# Nanobody mutations against a Penicillium AA1-like domain-containing protein

The target is an AA1-like domain-containing protein from Penicillium.

Target sequence: MQLTSFIPVLLSTLSLTTAAPQGAPSVYKSNDLEIQGSPGGVAWRFDISAPSSENSPAFSTHCQGTSTNMTLCADKNITAQVRPLSDPHYNIWVQHHWAKWDGKYRQDFWQSGDVNVTKSTHHFQIKPNSFYGVA

Starting nanobody, numbered sequentially along the chain: EVQLVESGGGLVQTGGSLRLSCTASGSISNMLMMGWYRQVPGTQYELVAGILMFGEKIYEDSVKGRFTISRDNAKNTLYLQMNSLKPEDTGMYYCAGLSQRGGDSSWGQGTQVTVSS

In silico complex, binder last:
């Protein structure tokens, strides 16, 4: 009689929190967009804000830059990118990062969206459409 | 999808040092976040150290001053220098990254760190 003892190794599934915040996201709003395009560059600035939602904190910050790269706003949780399209059109992308600690456990969240505008646009809204999380 | 492979774990005495490496199959320069996690048995992974896309470093309180996260974008490699190791640092250490595109996350298979008295 052969007795085989077999301890199954339970693979703990890595607890990956990729779920976006539930519910409707807050719309990001700006009323003071300025874009100046030139050969060899772009200069841009705007204030932007959103109220808190069920799962995301409020923010209000100033964003500006002189490149088409992703750029931190004055609030380091907010990142912006202004990219030229066909003249006079531009795409504005904004991302909101926040984190929470629960004891030793940290969760990080990113919410973002974009909108197309022109050089004459001064008011815009972004309805966020992308959500990421890591726990 | 980026694949992550950890190395550098092992057995070390209290007060010793280890350097973990995590090599990625692709570019890590545009990752929203990369980090080293260790597993609390049976439940959640705790973030030991993280680095955000623009270089901000995050440390769990119990490792501050002892552990240093860094990355080398040219080598697509994330590092964890662990100094002054303690028995409570014993665990399986996982490298993880969150991609900007699509929000895909990647996890390595883990490397064991064991700190003896």
């Amino acid at each position: 009689m052969q007795l085989t003892s077999f301890i199954p190794v339970l693979l703990s599934t890595l607890s990956l929190t990729t779920a976006a915040p539930q519910g409707a996201p807050s719309v990001y709003k700006s009323n003071d967009l300025e874009i100046q395009g030139s050969p060899g560059g772009v200069a841009w600035r705007f204030d932007i804000s959103a109220p808190s939602s069920e799962n995301s904190p409020a923010f209000s910050t100033h964003c500006q830059g002189t490149s088409t790269n992703m750029t931190l706003c004055a609030d380091k949780n907010i990142t912006a990118q202004v990219r030229p399209l066909s003249d006079p059109h531009y795409n504005i992308w904004v991302q909101h990062h926040w984190a929470k600690w629960d004891g030793k456990y940290r969760q990080d969240f990113w919410q973002s969206g974009d909108v197309n505008v022109t050089k004459s646009t001064h008011h815009f809204q972004i309805k966020p459409n992308s959500f990421y999380g890591v726990a | 999808e980026v694949q992550l492979v950890e190395s550098g774990g092992g057995l070390v005495q209290t007060g010793g040092s280890l350097r973990l490496s995590c090599t990625a199959s692709g570019s890590i320069s545009n990752m929203l976040m990369m980090g080293w996690y260790r597993q609390v048995p049976g439940t959640q992974y705790e973030l030991v150290a993280g680095i955000l896309m623009f270089g901000e470093k995050i440390y769990e309180d119990s490792v501050k001053g002892r552990f240093t996260i860094s990355r080398d974008n040219a080598k697509n490699t994330l590092y964890l220098q662990m100094n002054s190791l303690k028995p409570e640092d014993t665990g399986m250490y996982y490298c993880a990254g969150l991609s900007q595109r699509g929000g895909d996350s990647s996890w390595g298979q883990g490397t064991q760190v064991t700190v003896s008295s």

All structures and outcomes here come from structure prediction, not from laboratory measurement.

## Step 1: G103M

Q: The starting design is the first template, meaning the best design so far. Its CDR3 residue Gly103 only grazes the target's Tyr132. What does methionine do there?

A: The predicted effect is neutral, so the template stays. Met103 packs against Tyr132, and the binder shifts, bringing its Tyr94 against the target's Pro8. The added contacts bring no evident benefit.

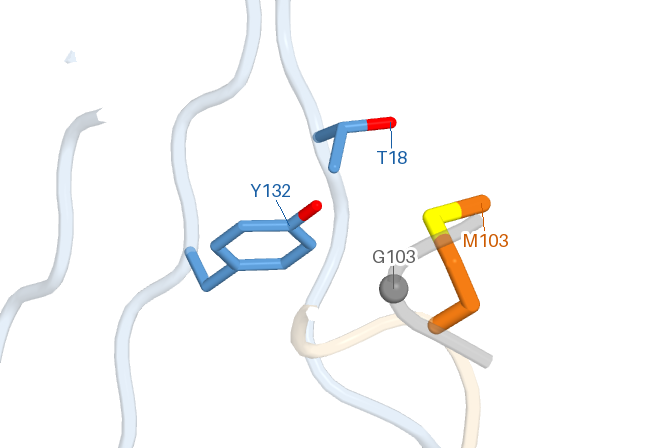
G103M beside the target's Thr18 and Tyr132, with the old side chain gray, the new one orange and target residues blue. Only one of the repeated predictions is pictured each time, with dashes for its possible hydrogen bonds; the discussion ignores those that don't recur across predictions.

## Step 2: F54E

Q: The binder's Phe54, in CDR2, rests on the target's Met70, Leu72 and Thr79. How does glutamate compare?

A: The modelled interface deteriorates sharply, and no reliable binding pose emerges. This largely nonpolar patch probably suits an aromatic ring much better than a carboxylate, which is costly to remove from water.

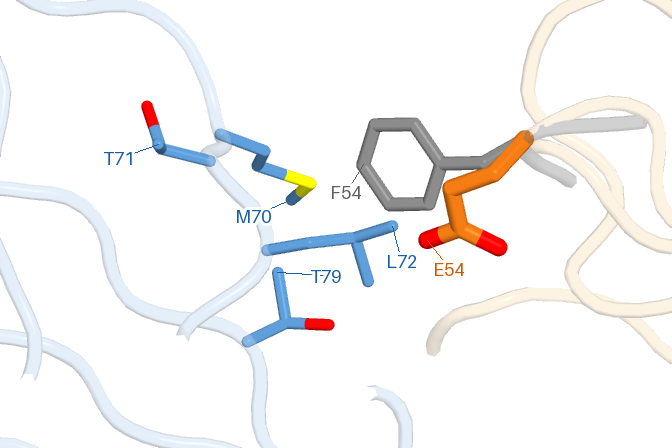
F54E, overlaid on the template's pose, with the target's Met70, Thr71, Leu72 and Thr79.

## Step 3: F54N/G103A

Q: What if the binder's Phe54, on that same patch, becomes asparagine while Gly103, at the edge of the target's Tyr132, becomes alanine?

A: The pair comes out far behind in the prediction and cannot be placed with confidence. Since position 103 tolerates methionine, losing the phenyl ring is the likelier cause, though neither mutation is tested alone.

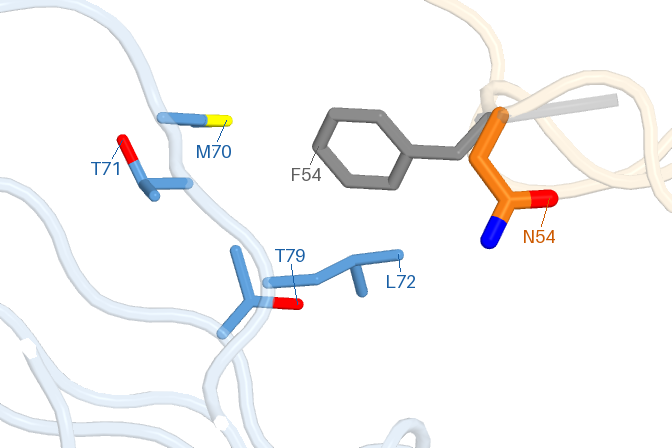
F54N, overlaid on the template's pose, with the target's Met70, Thr71, Leu72 and Thr79.

## Step 4: L52I/G102L

Q: The binder's Leu52 (CDR2) packs against the target's His97, and Gly102 (CDR3) brushes its Tyr132. How do isoleucine and leucine fare in their places?

A: The predicted effect is strongly negative. Both keep the old contacts, and in a shifted pose the binder's Gln100 gains a backbone hydrogen bond to Tyr132. The contacts do not explain the loss; altered branching at 52 or reduced flexibility at 102 might.

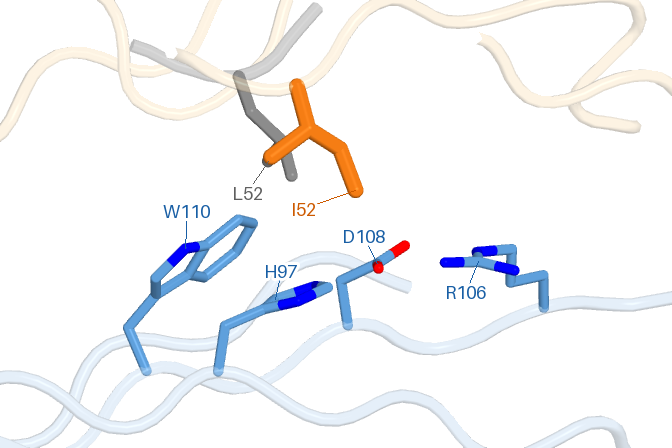
L52I with the target's His97, Arg106, Asp108 and Trp110.

## Step 5: F54R/Y59F

Q: In CDR2, Phe54 covers the target's Met70, Leu72 and Thr79, while Tyr59 lightly touches its Trp101. What follows when they become arginine and phenylalanine?

A: This variant falls far behind in the prediction, with no dependable pose. Arginine puts a charge on a mostly nonpolar patch, a plausible cause, although the lost hydroxyl at 59 may also matter.

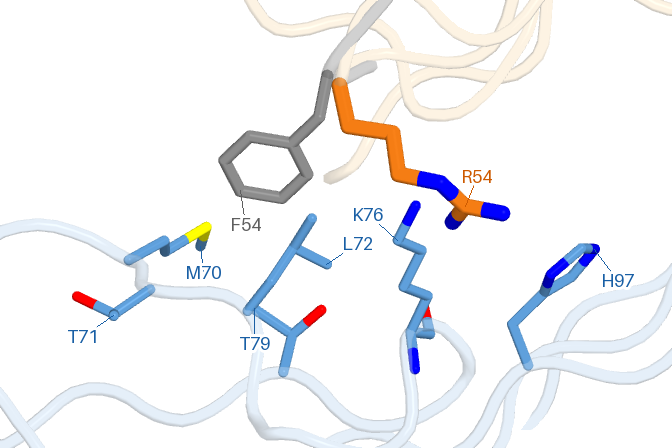
F54R, overlaid on the template's pose, with target residues including Met70, Leu72, Lys76 and Thr79.

## Step 6: M33F/S105V

Q: The binder's Met33 (CDR1) lies against the target's Asp108 and Trp110, while Ser105 (CDR3) has no lasting contact. What do phenylalanine and valine bring?

A: The modelled interface deteriorates. As the pose moves, Phe33 keeps Trp110 but loses Asp108, and Val105 just reaches the target's Ser15. A rigid ring may fit less well than flexible methionine, but the two effects are not separated.

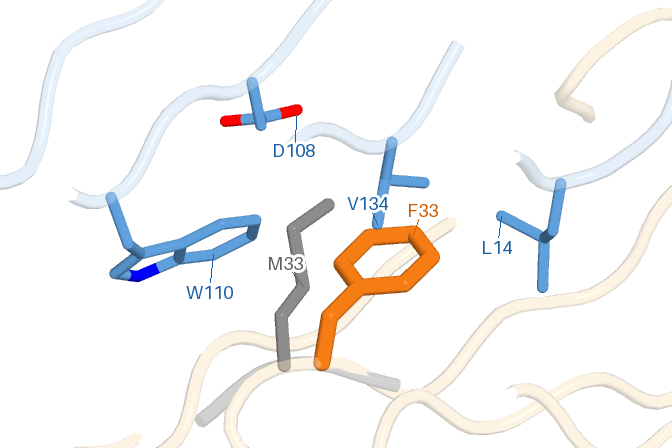
M33F with the target's Leu14, Asp108, Trp110 and Val134.

## Step 7: L32A/S105R

Q: The binder's Leu32 (CDR1) packs on the target's Trp110, and Ser105 has no steady partner. What happens with alanine at 32 and arginine at 105?

A: The modelled interface improves, and this becomes the template. Ala32 still meets Trp110, while Arg105 hydrogen-bonds to the backbone of the target's Gly133. In the adjusted pose, the binder's Glu56, Gln100 and Arg101 gain contacts with the target's Lys76, Gln95 and Met70, respectively. A smaller residue at 32 may let the binder settle better, but this step cannot apportion the credit.

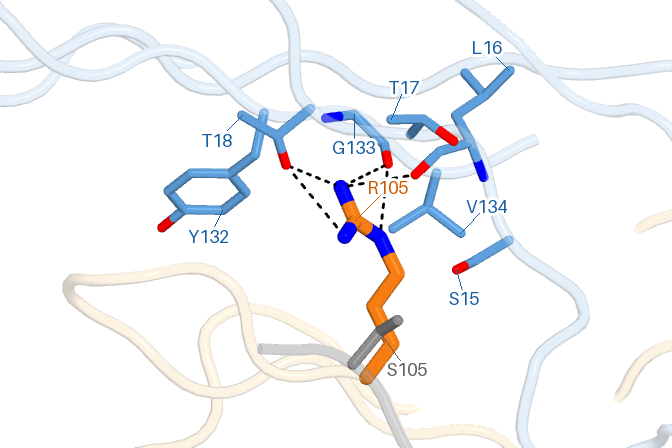
S105R with target residues including Ser15, Tyr132, Gly133 and Val134.

## Step 8: M33F/R101S

Q: The binder's Met33 touches the target's Asp108 and Trp110. Its CDR3 residue Arg101 packs on the target's Met70 and Trp93, hydrogen-bonds to Gln81 and lies near the like-charged Arg83. What comes of phenylalanine at 33 with serine at 101?

A: The predicted effect is heavily negative. Phe33 again retains only Trp110, Ser101 forms a backbone hydrogen bond with the target's Tyr132, and the shifted binder's Glu56 leaves the target's Lys76. M33F is suspect because it also features in step 6, though neither step isolates it.

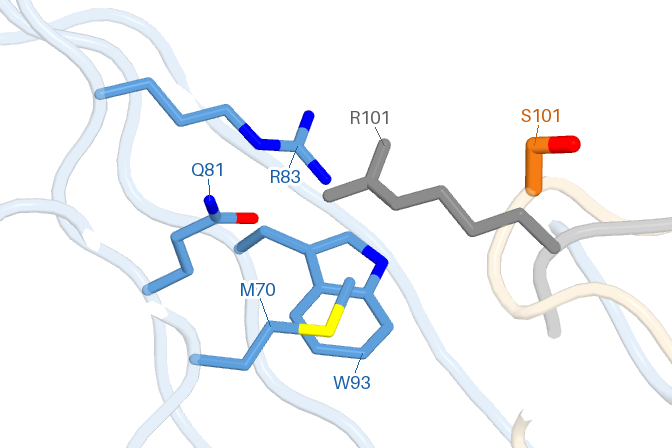
R101S with the target's Met70, Gln81, Arg83 and Trp93.

## Step 9: F54Y

Q: The binder's Phe54 now contacts the target's Met70, Thr71, Leu72 and Thr79. What does adding a hydroxyl do?

A: Tyrosine comes out far behind in the prediction. The pose shifts, leaving Tyr54 on the target's Leu72 and Lys76, and the binder's Glu56 loses its salt bridge to Lys76. Aromaticity alone seems insufficient: the patch may have no room or partner for the hydroxyl.

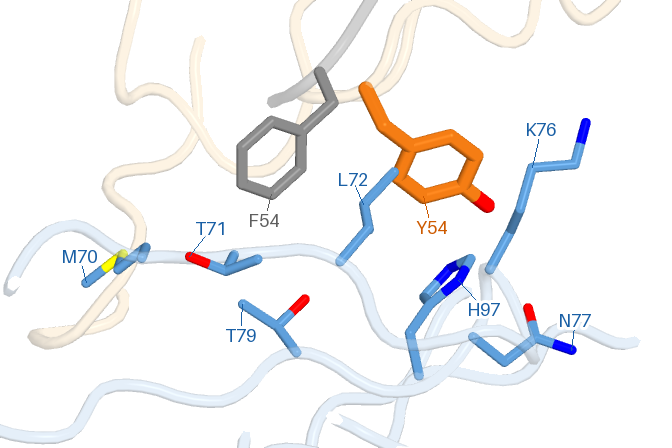
F54Y with target residues including Met70, Thr71, Leu72, Lys76 and Thr79.

## Step 10: G103L

Q: The binder's Gly103 still only skims the target's Tyr132. How does leucine fare?

A: It comes out about level in the prediction and is not kept. Leu103 packs against Tyr132 with a shift in pose, much as methionine does, suggesting that extra packing here is worth little.

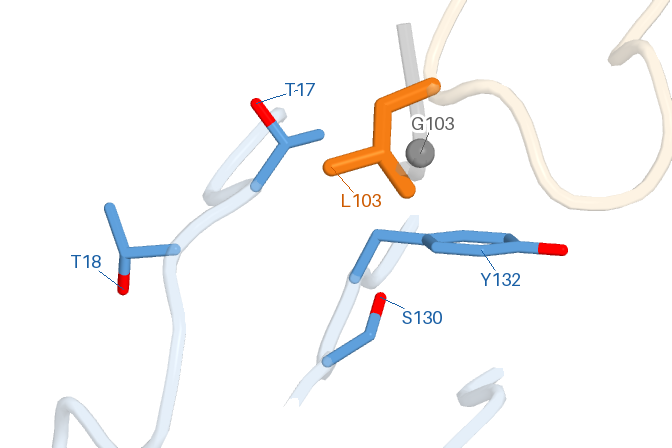
G103L with the target's Thr17, Thr18, Ser130 and Tyr132.

## Step 11: F54I/R101K

Q: The binder's Phe54 occupies the patch around the target's Leu72, and Arg101 touches the target's Met70, Gln81 and Trp93. What do isoleucine and lysine do in their places?

A: The modelled interface deteriorates severely, leaving no trustworthy pose. Isoleucine is nonpolar but probably cannot cover the patch as a flat ring does. Lysine's share is unknown.

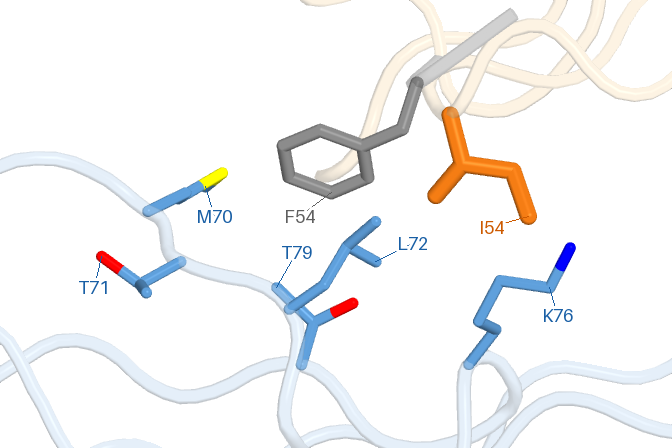
F54I with the target's Met70, Thr71, Leu72, Lys76 and Thr79.

## Step 12: L52T

Q: The binder's Leu52 sits against the target's His97. What is the effect of threonine?

A: The predicted effect is strongly negative, and the binder's placement becomes uncertain. Shorter, polar and branched near the backbone, threonine probably cannot reproduce leucine's fit against the histidine ring.

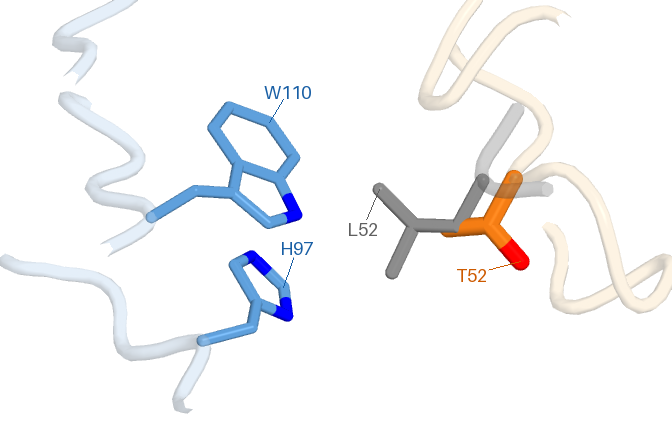
L52T with the target's His97 and Trp110.

## Step 13: F54V/G103Y

Q: What if valine replaces the binder's Phe54 on the target's Met70, Thr71, Leu72 and Thr79, while tyrosine replaces Gly103 beside its Tyr132?

A: The combination lands far behind in the prediction. Val54 touches only the target's Leu72 and Lys76, while Tyr103 hydrogen-bonds to its Ser112 and packs on Ser130 and Tyr132. The binder shifts, and its Glu46, Leu47 and Glu60 lose contacts with the target's Lys104, Arg106 and Trp101, respectively. Either mutation could be responsible, though the loss matches the other Phe54 replacements.

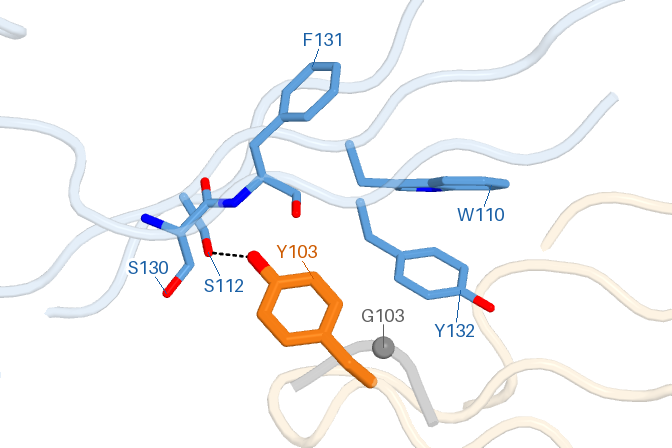
G103Y with target residues including Ser112, Ser130 and Tyr132.

## Step 14: A32I

Q: The binder's Ala32 rests on the target's Trp110. How does the larger isoleucine compare?

A: The predicted effect is negative. Ile32 reaches both Trp110 and the target's Tyr132, but the pose moves. The binder's Glu56, Gln100 and Arg101 lose interactions with the target's Lys76, Gln95 and Gln81, respectively. Bulk at 32 appears to gain local contact at the expense of the wider fit.

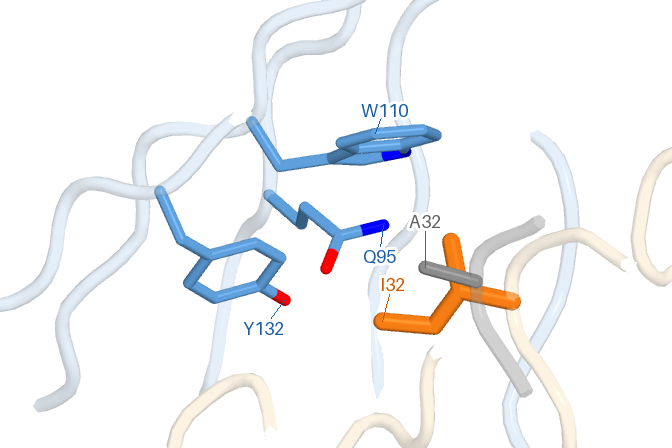
A32I with the target's Gln95, Trp110 and Tyr132.

## Step 15: R105V

Q: The binder's Arg105 hydrogen-bonds to the backbone of the target's Gly133. What happens with valine?

A: The modelled interface is about as good as before, and the template keeps arginine. Val105 makes no lasting contact, so the hydrogen bond seems dispensable. This points to L32A as the main source of the gain in step 7.

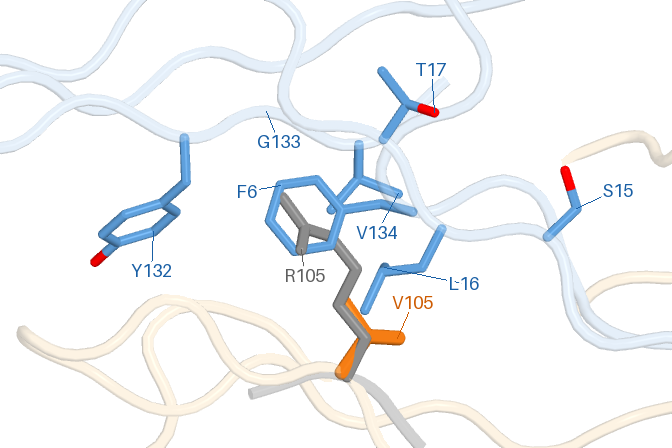
R105V with target residues including Ser15, Tyr132, Gly133 and Val134.

## Step 16: L52F

Q: What if the binder's Leu52, against the target's His97, becomes phenylalanine?

A: The modelled interface deteriorates markedly. Phe52 touches the target's His97, Asp108 and Trp110, but the binder's Met33 loses Asp108 and its Glu60 loses the target's Trp101. The ring may crowd its neighbors. Together with the threonine and isoleucine variants, this suggests that leucine's particular shape matters.

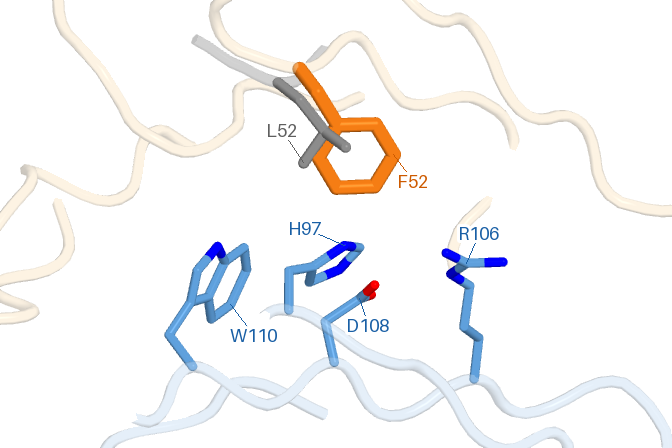
L52F with the target's His97, Arg106, Asp108 and Trp110.

## Step 17: R101S

Q: The binder's Arg101 contacts the target's Met70, Trp93 and Gln81, close to its Arg83. What does serine do as the only mutation?

A: It comes out ahead in the prediction and becomes the template. Ser101 merely brushes the target's Tyr132, but the pose adjusts: the binder's Gln100 gains a backbone hydrogen bond to Tyr132, and its Arg105 bonds to the backbone of the target's Ala135. Relief of repulsion from Arg83 may outweigh the lost contacts. The result also implicates M33F in step 8.

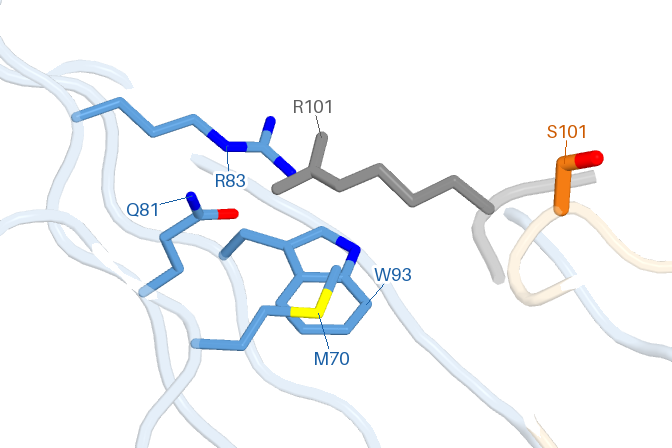
R101S with the target's Met70, Gln81, Arg83 and Trp93.

## Step 18: A32V/F54Y

Q: The binder's Ala32 meets the target's Trp110, and Phe54 lies on its Met70, Thr71, Leu72 and Thr79. How do valine and tyrosine fare together?

A: The predicted effect is strongly negative, with no credible pose, so the template stays. F54Y is damaging by itself in step 9 and may be enough to explain this; valine's contribution is unresolved.

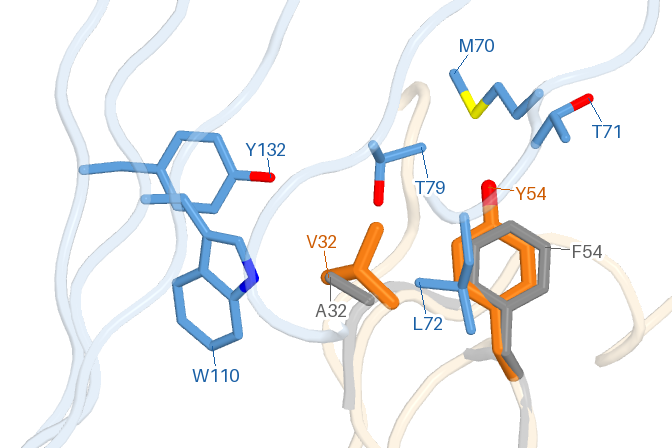
A32V/F54Y, overlaid on the template's pose, with target residues including Met70, Leu72, Thr79 and Trp110.

## The final design: L32A/R101S/S105R

The best design is the template from step 17. It comes out far ahead of the start in the prediction, with a confidently modelled interface.

Final sequence: EVQLVESGGGLVQTGGSLRLSCTASGSISNMAMMGWYRQVPGTQYELVAGILMFGEKIYEDSVKGRFTISRDNAKNTLYLQMNSLKPEDTGMYYCAGLSQSGGDRSWGQGTQVTVSS

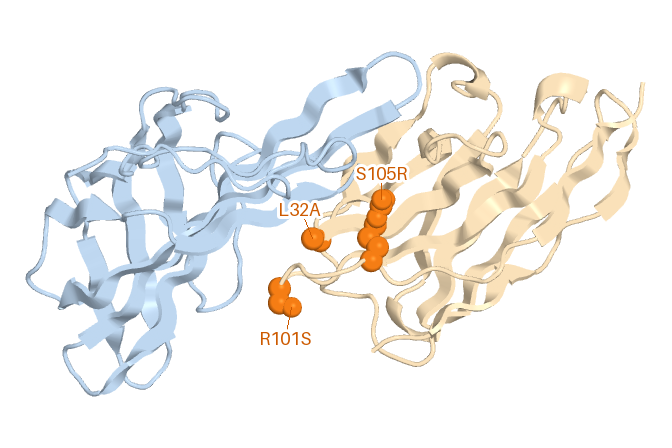
The whole final complex, with the target pale blue, the binder pale orange and side chains that differ from the start as orange spheres.

## What this target wants from a binder

The predictions favor two closely fitted nonpolar residues in CDR2: Phe54 on the target's Met70, Thr71, Leu72 and Thr79, and Leu52 on its His97. Every variant that replaces either falls far behind. Against the target's Trp110, they favor a small residue at binder position 32 and flexible methionine at 33. At 101, serine is preferred to an arginine near the target's Arg83.

Several unmutated binder residues complete the modelled interface. Glu56 forms a salt bridge with the target's Lys76, Gln100 hydrogen-bonds to its Gln95 and Tyr132, and Leu98 packs on its Trp110, Tyr132 and Val134. The binder's Gln44, Glu46, Leu47, Ile58 and Glu60 cover the target's Trp101 and Lys104 to Arg106.

Binder positions 103 and 105 tolerate some variety with little predicted effect. The predictions argue against charge or polarity at 54, a change of shape at 52, and added bulk at 32 or 33, even when a larger side chain touches more of the target.